# Notebook: a minibinder for an MD-2-related lipid-recognition protein

The target is the MD-2-related lipid-recognition domain-containing protein from Polypedilum vanderplanki; the sequence may be one domain of it.

Target sequence: MSRWHLIFELFFLNLVFAKKAIFFYQKPQLNFDKNFLNISCDFSIYENGTKENPIEVLPEINAVFFKDVNIFTGSFSVTDVNSGQILIEQQFNICSWTKKSIFGYFLRPIIDLIENSSNFKIQCPFKKDKLMKIKQFDLKRFPFANFLPANKKRAVKITFNQGQKREEIICLVFYYMKVEINE

Starting binder, the first working design: DDFDVIRFYVPAGSSPKRKRRELEEAVEFIIDIAIAQGVDPDDIEVEFDDDGNAFIYIEGETMRIEVVLQED

Structures and outcomes alike in these pages are computed predictions; none has been measured in an experiment.

## Round 1: I6N, E22Q, A34L

Bearing the I6N, E22Q and A34L substitutions, the binder is predicted to bind the target far less strongly than the working design. I6 sits on the binder's first strand, against target Q90. E22 and A34 are on the first helix: E22 has no steady partner, and A34 only grazes target F106. The model finds no trustworthy placement for the triple variant, so its new contacts can't be read. Polar asparagine in place of greasy isoleucine may be part of the trouble, but the three swaps are not separated. The working design stays as it was.

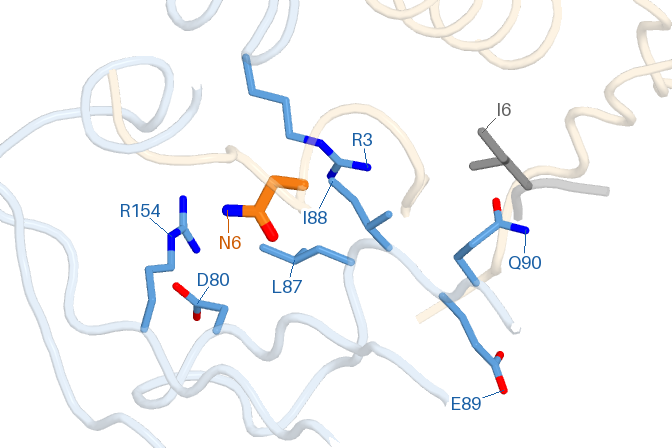
Close-up of I6N, laid onto the earlier design's pose, with the old side chain gray, the new one orange and target residues, including L87, I88, E89 and Q90, blue. These views use one predicted model apiece and draw its polar contacts as dashes; only those that persist from model to model count as bonds in the text.

## Round 2: D4E, I33V

In the D4E/I33V variant, recognition of the target is predicted to be poorer than in the working design. D4, in the binder's leading loop, lightly brushes target I102; E4 reaches S101 and I102 and hydrogen-bonds to the backbone of I102. On the first helix, I33 rests against target F106 and F144, while V33 keeps F106 and trades F144 for F147. Elsewhere, binder F3 loses its contact with T73. With gains and losses so mixed, the contacts don't explain the drop. Neither swap is kept.

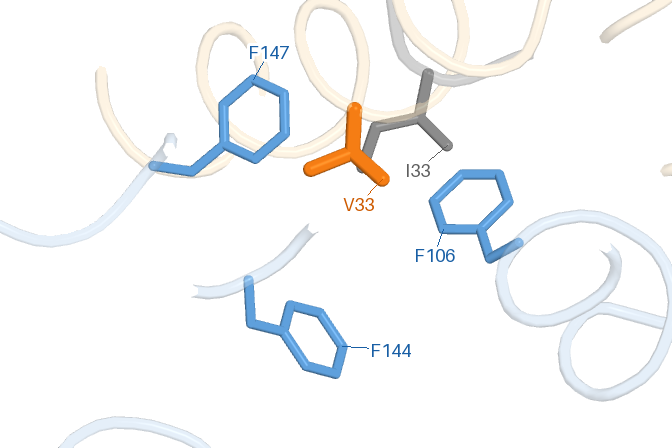
Close-up of I33V, with target residues F106, F144 and F147.

## Round 3: F3L, E61D, M63I

Curator note — with F3L, E61D and M63I in place, the binder plausibly binds the target worse, by prediction. F3, in the leading loop, lies against target T73, Q91, F92, N93 and R166. L3 keeps only the middle three, losing T73 and R166. On the fourth strand, E61 and its replacement D61 both lack a steady partner, while M63, which grazes I102, gives way to I63 against Y105. The backbone hydrogen bond from V5 to Q90 also disappears. Leucine is smaller than phenylalanine and has no ring, so it probably covers less of this patch. The working design is unchanged.

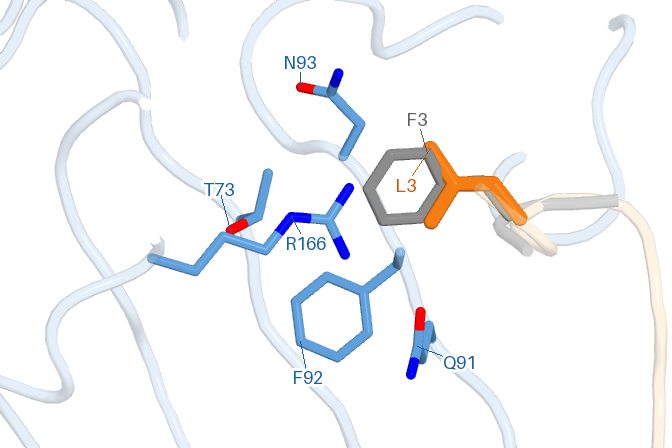
Close-up of F3L, with target residues T73, Q91, F92, N93 and R166.

## Round 4: F8Y, E28D, E59M

Regarding the target, the F8Y/E28D/E59M variant is predicted to be a worse binder than the working design. F8 is on the first strand, against target I88, and Y8 still touches that residue. E28, on the first helix, has no steady partner before or after its swap to aspartate. In a loop, E59 only skims target Y105, whereas M59 settles against it. Binder Y9 even gains contact with E89. The contact list therefore doesn't account for the decline; tyrosine's added hydroxyl beside greasy I88 is one possible cost. All three swaps are dropped.

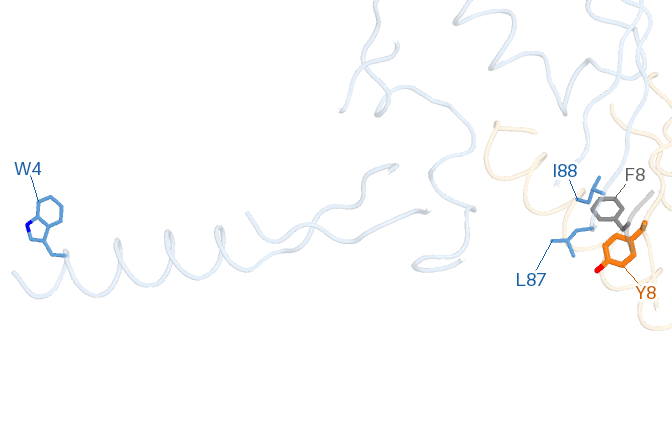
Close-up of F8Y, with target residues W4, L87 and I88.

## Round 5: Y9A, E22I

With Y9A and E22I in place, binding to the target is predicted to be far weaker than for the working design. Y9, on the first strand, does several jobs: its side chain lies against target I86 and L87, it pairs backbone to backbone with L87, and it hydrogen-bonds to E89. E22, on the first helix, has no steady partner. The variant has no reliable modelled placement, so nothing can be said of A9 or I22 at the interface. Alanine removes both the ring and the polar group of tyrosine, a likely source of the loss, though E22I is not tested alone. The working design carries on.

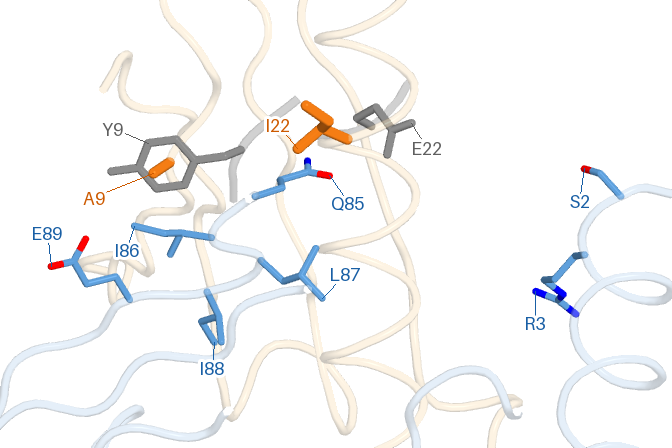
Close-up of Y9A and E22I, with target residues including I86, L87, I88 and E89.

## Round 6: D1E, F3E

What D1E and F3E together do to binding, the prediction says, is weaken it. Both residues are in the leading loop. D1 forms a salt bridge with target R166 and lies against it; F3 covers T73, Q91, F92, N93 and R166. The model gives no dependable placement for the pair, so the new glutamates' contacts are unknown. D1E keeps the negative charge, while F3E replaces a large greasy ring with a charged chain, which seems the more disruptive change. That remains an inference, since the two swaps arrive together. Neither goes forward.

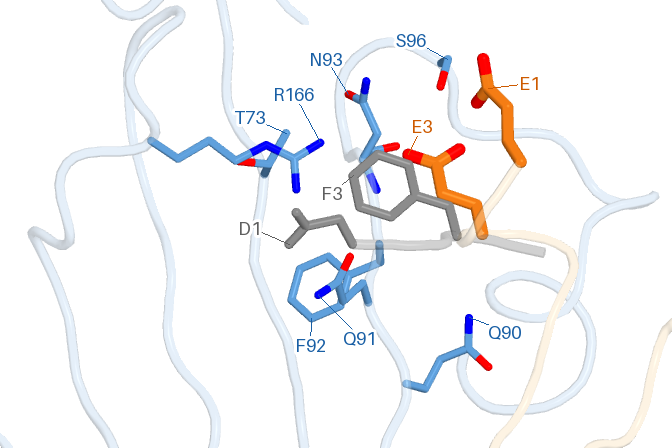
Close-up of F3E and D1E, with target residues including T73, Q91, F92, N93 and R166.

## Round 7: D1Q, F8V

Bearing the D1Q and F8V substitutions, the binder is predicted to bind the target less strongly than the working design. In the leading loop, Q1 still hydrogen-bonds to target R166, but the salt bridge made by D1 is gone. On the first strand, F8 rests on I88, while V8 merely skims L87. Y9 gains contact with E89. Both swapped positions hold the target more thinly, which probably outweighs that gain: glutamine has no charge to offer the arginine, and valine is much smaller than phenylalanine. The working design keeps D1 and F8.

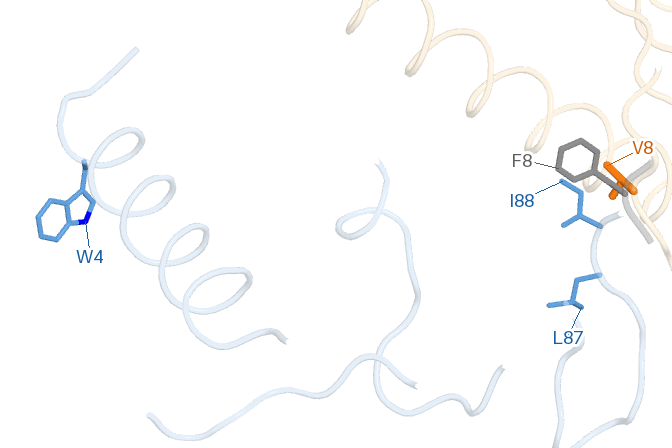
Close-up of F8V, with target residues W4, L87 and I88.

## Round 8: F3Y, R7A, F8Y

In the F3Y/R7A/F8Y variant, recognition of the target is predicted to be far poorer than in the working design. F3 covers target T73, Q91, F92, N93 and R166 from the leading loop. R7 and F8 are neighbours on the first strand, R7 pairing backbone to backbone with E89 and F8 lying against I88. With all three changed, no placement can be trusted, and the fate of those contacts is unknown. Both tyrosines keep the ring but add a polar hydroxyl, which may suit these spots less well; R7A could equally be to blame. All three swaps are set aside.

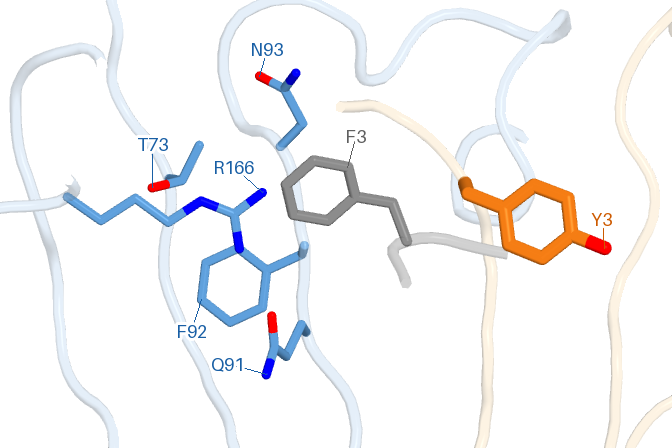
Close-up of F3Y, laid onto the earlier design's pose, with target residues T73, Q91, F92, N93 and R166.

## Round 9: E59K, T62I

Curator note — with E59K and T62I in place, the binder plausibly binds the target about the same, by prediction. In its loop, K59 grazes target Y105 just as E59 does, despite the reversed charge. On the fourth strand, T62 has no steady partner, and I62 lightly touches I102. The whole pose shifts, with Y9 gaining E89 and M63 gaining F103. A glancing contact probably contributes little, which would fit the flat result. With no predicted gain, the working design stays as it was.

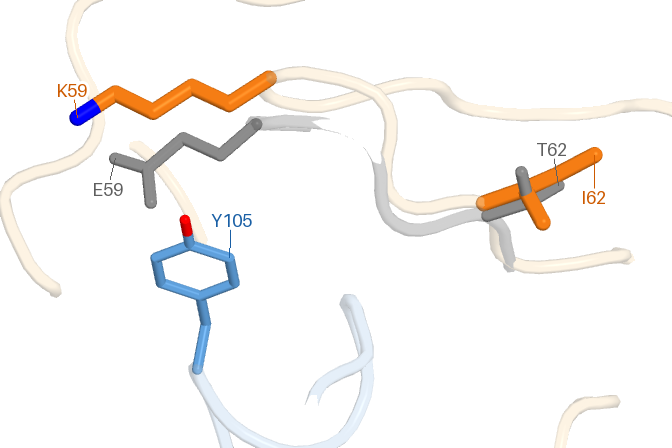
Close-up of E59K and T62I, with the old binder laid onto the new pose and target residue Y105 shown.

## Round 10: V10F, R64N, Q70E

Regarding the target, the V10F/R64N/Q70E variant is predicted to be a worse binder than the working design. None of the three original residues has a steady partner: V10 is on the first strand, R64 on the fourth, and Q70 in the tail loop. Afterwards F10 and E70 each brush target Q85, and N64 still meets nothing. The pose moves, Y9 gains E89, and binder D32 comes up against the target's F11. Contacts are added rather than lost, so they don't explain the decline. The swaps are discarded.

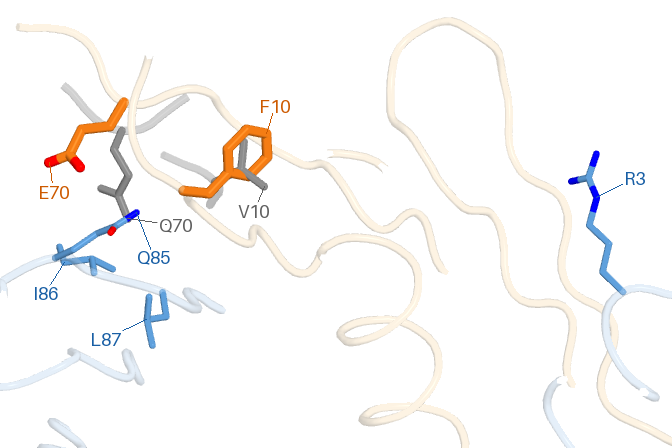
Close-up of Q70E and V10F, with target residues R3, Q85, I86 and L87.

## Round 11: E25R, Q70N

With E25R and Q70N in place, binding to the target is predicted to be far stronger than for the working design. Neither original residue has a steady partner. On the first helix, R25 now lies against target F147 and hydrogen-bonds to its backbone. In the tail loop, N70 rests on Q85 and hydrogen-bonds to the backbone of I86. The pose shifts too: F8 gains F147, while V5 loses its backbone hydrogen bond to Q90. Two idle positions becoming polar anchors is a plausible reason, though the swaps can't be ranked against each other. Both join the working design.

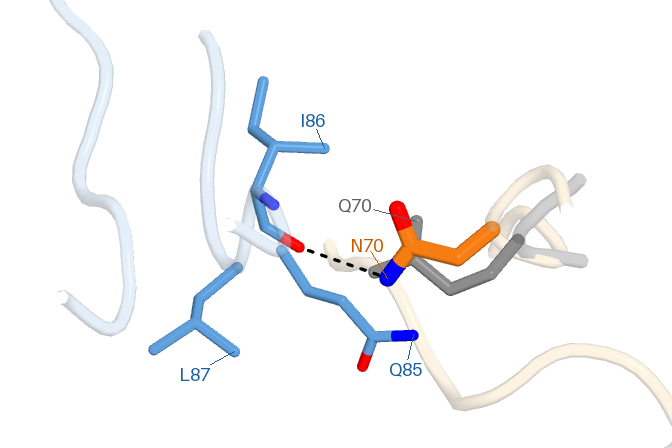
Close-up of Q70N, with target residues Q85, I86 and L87.

## Round 12: I33T, Q37N, I58L

What I33T, Q37N and I58L together do to binding, the prediction says, is strengthen it. On the first helix, T33 keeps the contact I33 has with target F106. Further along, Q37 lies against Y105 and P109; N37 touches R108 and P109 and hydrogen-bonds to the backbone of Y105. On the third strand, I58 meets I102, and L58 adds Y105. The extra hydrogen bond and the wider greasy contact may both help, but no variant separates them. All three swaps enter the working design, alongside R25 and N70.

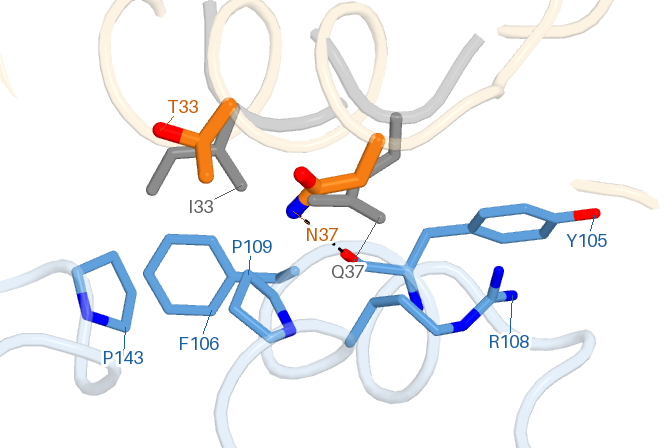
Close-up of Q37N and I33T, with target residues Y105, F106, R108, P109 and P143.

## Round 13: F29I, N70E

Bearing the F29I and N70E substitutions, the binder is predicted to bind the target less strongly than the working design. On the first helix, F29 lies among target F106, P143, F144 and F147; I29 keeps only F147 and adds N146. In the tail loop, E70 still touches Q85 but loses N70's hydrogen bond to the backbone of I86. Binder I6 and F8 both lose F144, and R25 no longer rests against F147, though I30 gains it. Isoleucine is smaller than phenylalanine and lacks its ring, so it likely fills this aromatic cluster less well. F29 and N70 stay.

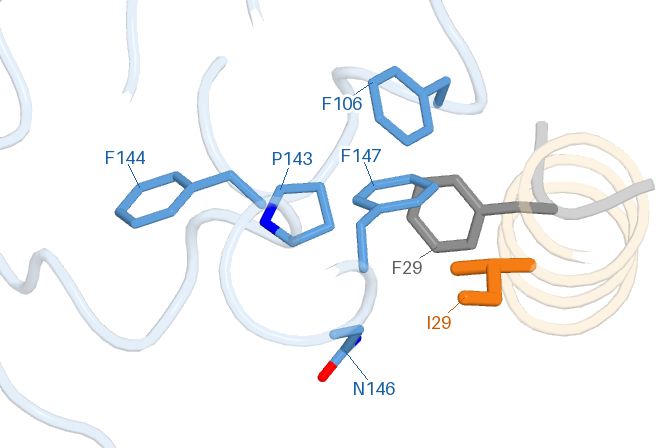
Close-up of F29I, with target residues F106, P143, F144, N146 and F147.

## Round 14: F3Y, L58V, N70K

In the F3Y/L58V/N70K variant, recognition of the target is predicted to be far poorer than in the working design. In the leading loop, Y3 keeps target Q91, F92 and N93 but loses T73 and R166. On the third strand, V58 keeps Y105 and loses I102. In the tail loop, K70 has no steady partner, so both the Q85 contact and the hydrogen bond to the I86 backbone vanish. Binder I56 also loses I102, and M63 loses F103. Contact thins at every swapped position, a likely reason for the large drop, but the shares can't be assigned. Nothing is carried forward.

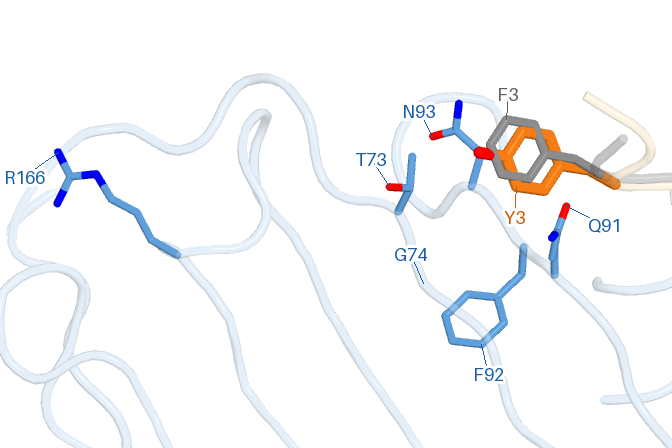
Close-up of F3Y, with target residues including T73, Q91, F92, N93 and R166.

## Round 15: A34I, V39A

Curator note — with A34I and V39A in place, the binder plausibly binds the target about the same, by prediction. A34, on the first helix, just grazes target Y105; the larger I34 rests on both Y105 and F106. V39, in the loop after that helix, lies against Y105, and the smaller A39 still does. E61 gains contact with I102 and a hydrogen bond to its backbone, while I56 loses I102. Greasy surface added at one position and trimmed at the other may roughly cancel. The working design keeps A34 and V39.

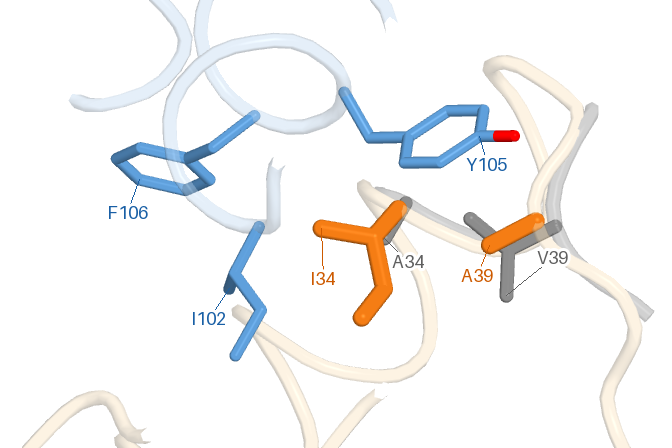
Close-up of A34I and V39A, with target residues I102, Y105 and F106.

## Round 16: Y9H, D72N

Regarding the target, the Y9H/D72N variant is predicted to be about as good a binder as the working design. On the first strand, H9 keeps everything Y9 has: contact with target I86 and L87, backbone pairing with L87, and the hydrogen bond to E89, with added contact to E89. At the tail, D72 only skims Q85, and N72 has no steady partner. Histidine, like tyrosine, is aromatic and can hydrogen-bond, which probably explains why the exchange is tolerated. The swaps are not adopted.

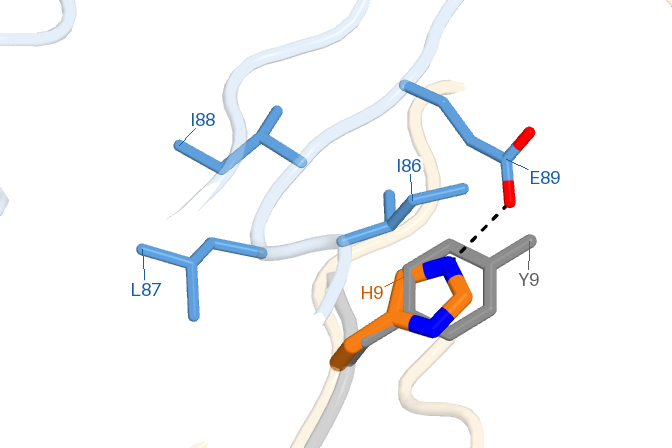
Close-up of Y9H, with target residues I86, L87, I88 and E89.

## The best design

The best predicted binder is the working design from round 12, carrying E25R, I33T, Q37N, I58L and Q70N. Its predicted binding is far stronger than the starting design's.

Final sequence: DDFDVIRFYVPAGSSPKRKRRELERAVEFIIDTAIANGVDPDDIEVEFDDDGNAFIYLEGETMRIEVVLNED

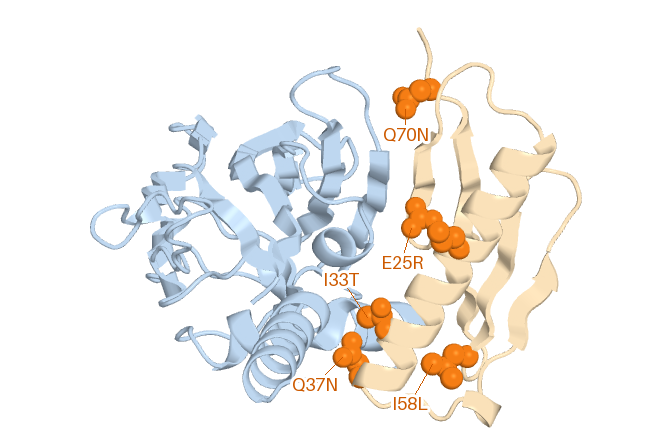
The whole final complex, with the target pale blue, the binder pale orange and the side chains that differ from the start shown as orange spheres.

## What this target wants from a binder

The predictions favor a first strand that runs along target residues 87 to 90, with R7 and Y9 pairing through their backbones. Position 9 seems to want an aromatic side chain that can also hydrogen-bond: histidine holds level, while alanine appears in a far weaker variant.

Large aromatics are favored at 3, 8 and 29. F3 covers the patch from T73 to R166, F8 meets I88, F144 and F147, and F29 fills the cluster around F106 and F144. Every replacement tried at these positions comes with a weaker prediction, tyrosine at 3 and 8 included, though always alongside other swaps.

At position 1, an acid suits R166; aspartate is the safer choice, since glutamate and glutamine both appear in weaker variants. Arginine at 25 and asparagine at 37 and 70 reach backbone groups on F147, Y105 and I86. At 70, glutamate and lysine both turn up in weaker company.

Near I102 and Y105, greasy side chains fit, with leucine favored at 58. Position 33 accepts threonine, and 39 tolerates alanine.

The predictions advise against shrinking or charging the aromatic positions, and against a polar residue at 6. Extra contacts alone are no guarantee: several variants gain them and still rank lower. Because swaps were always tested in groups, each single-residue lesson remains provisional.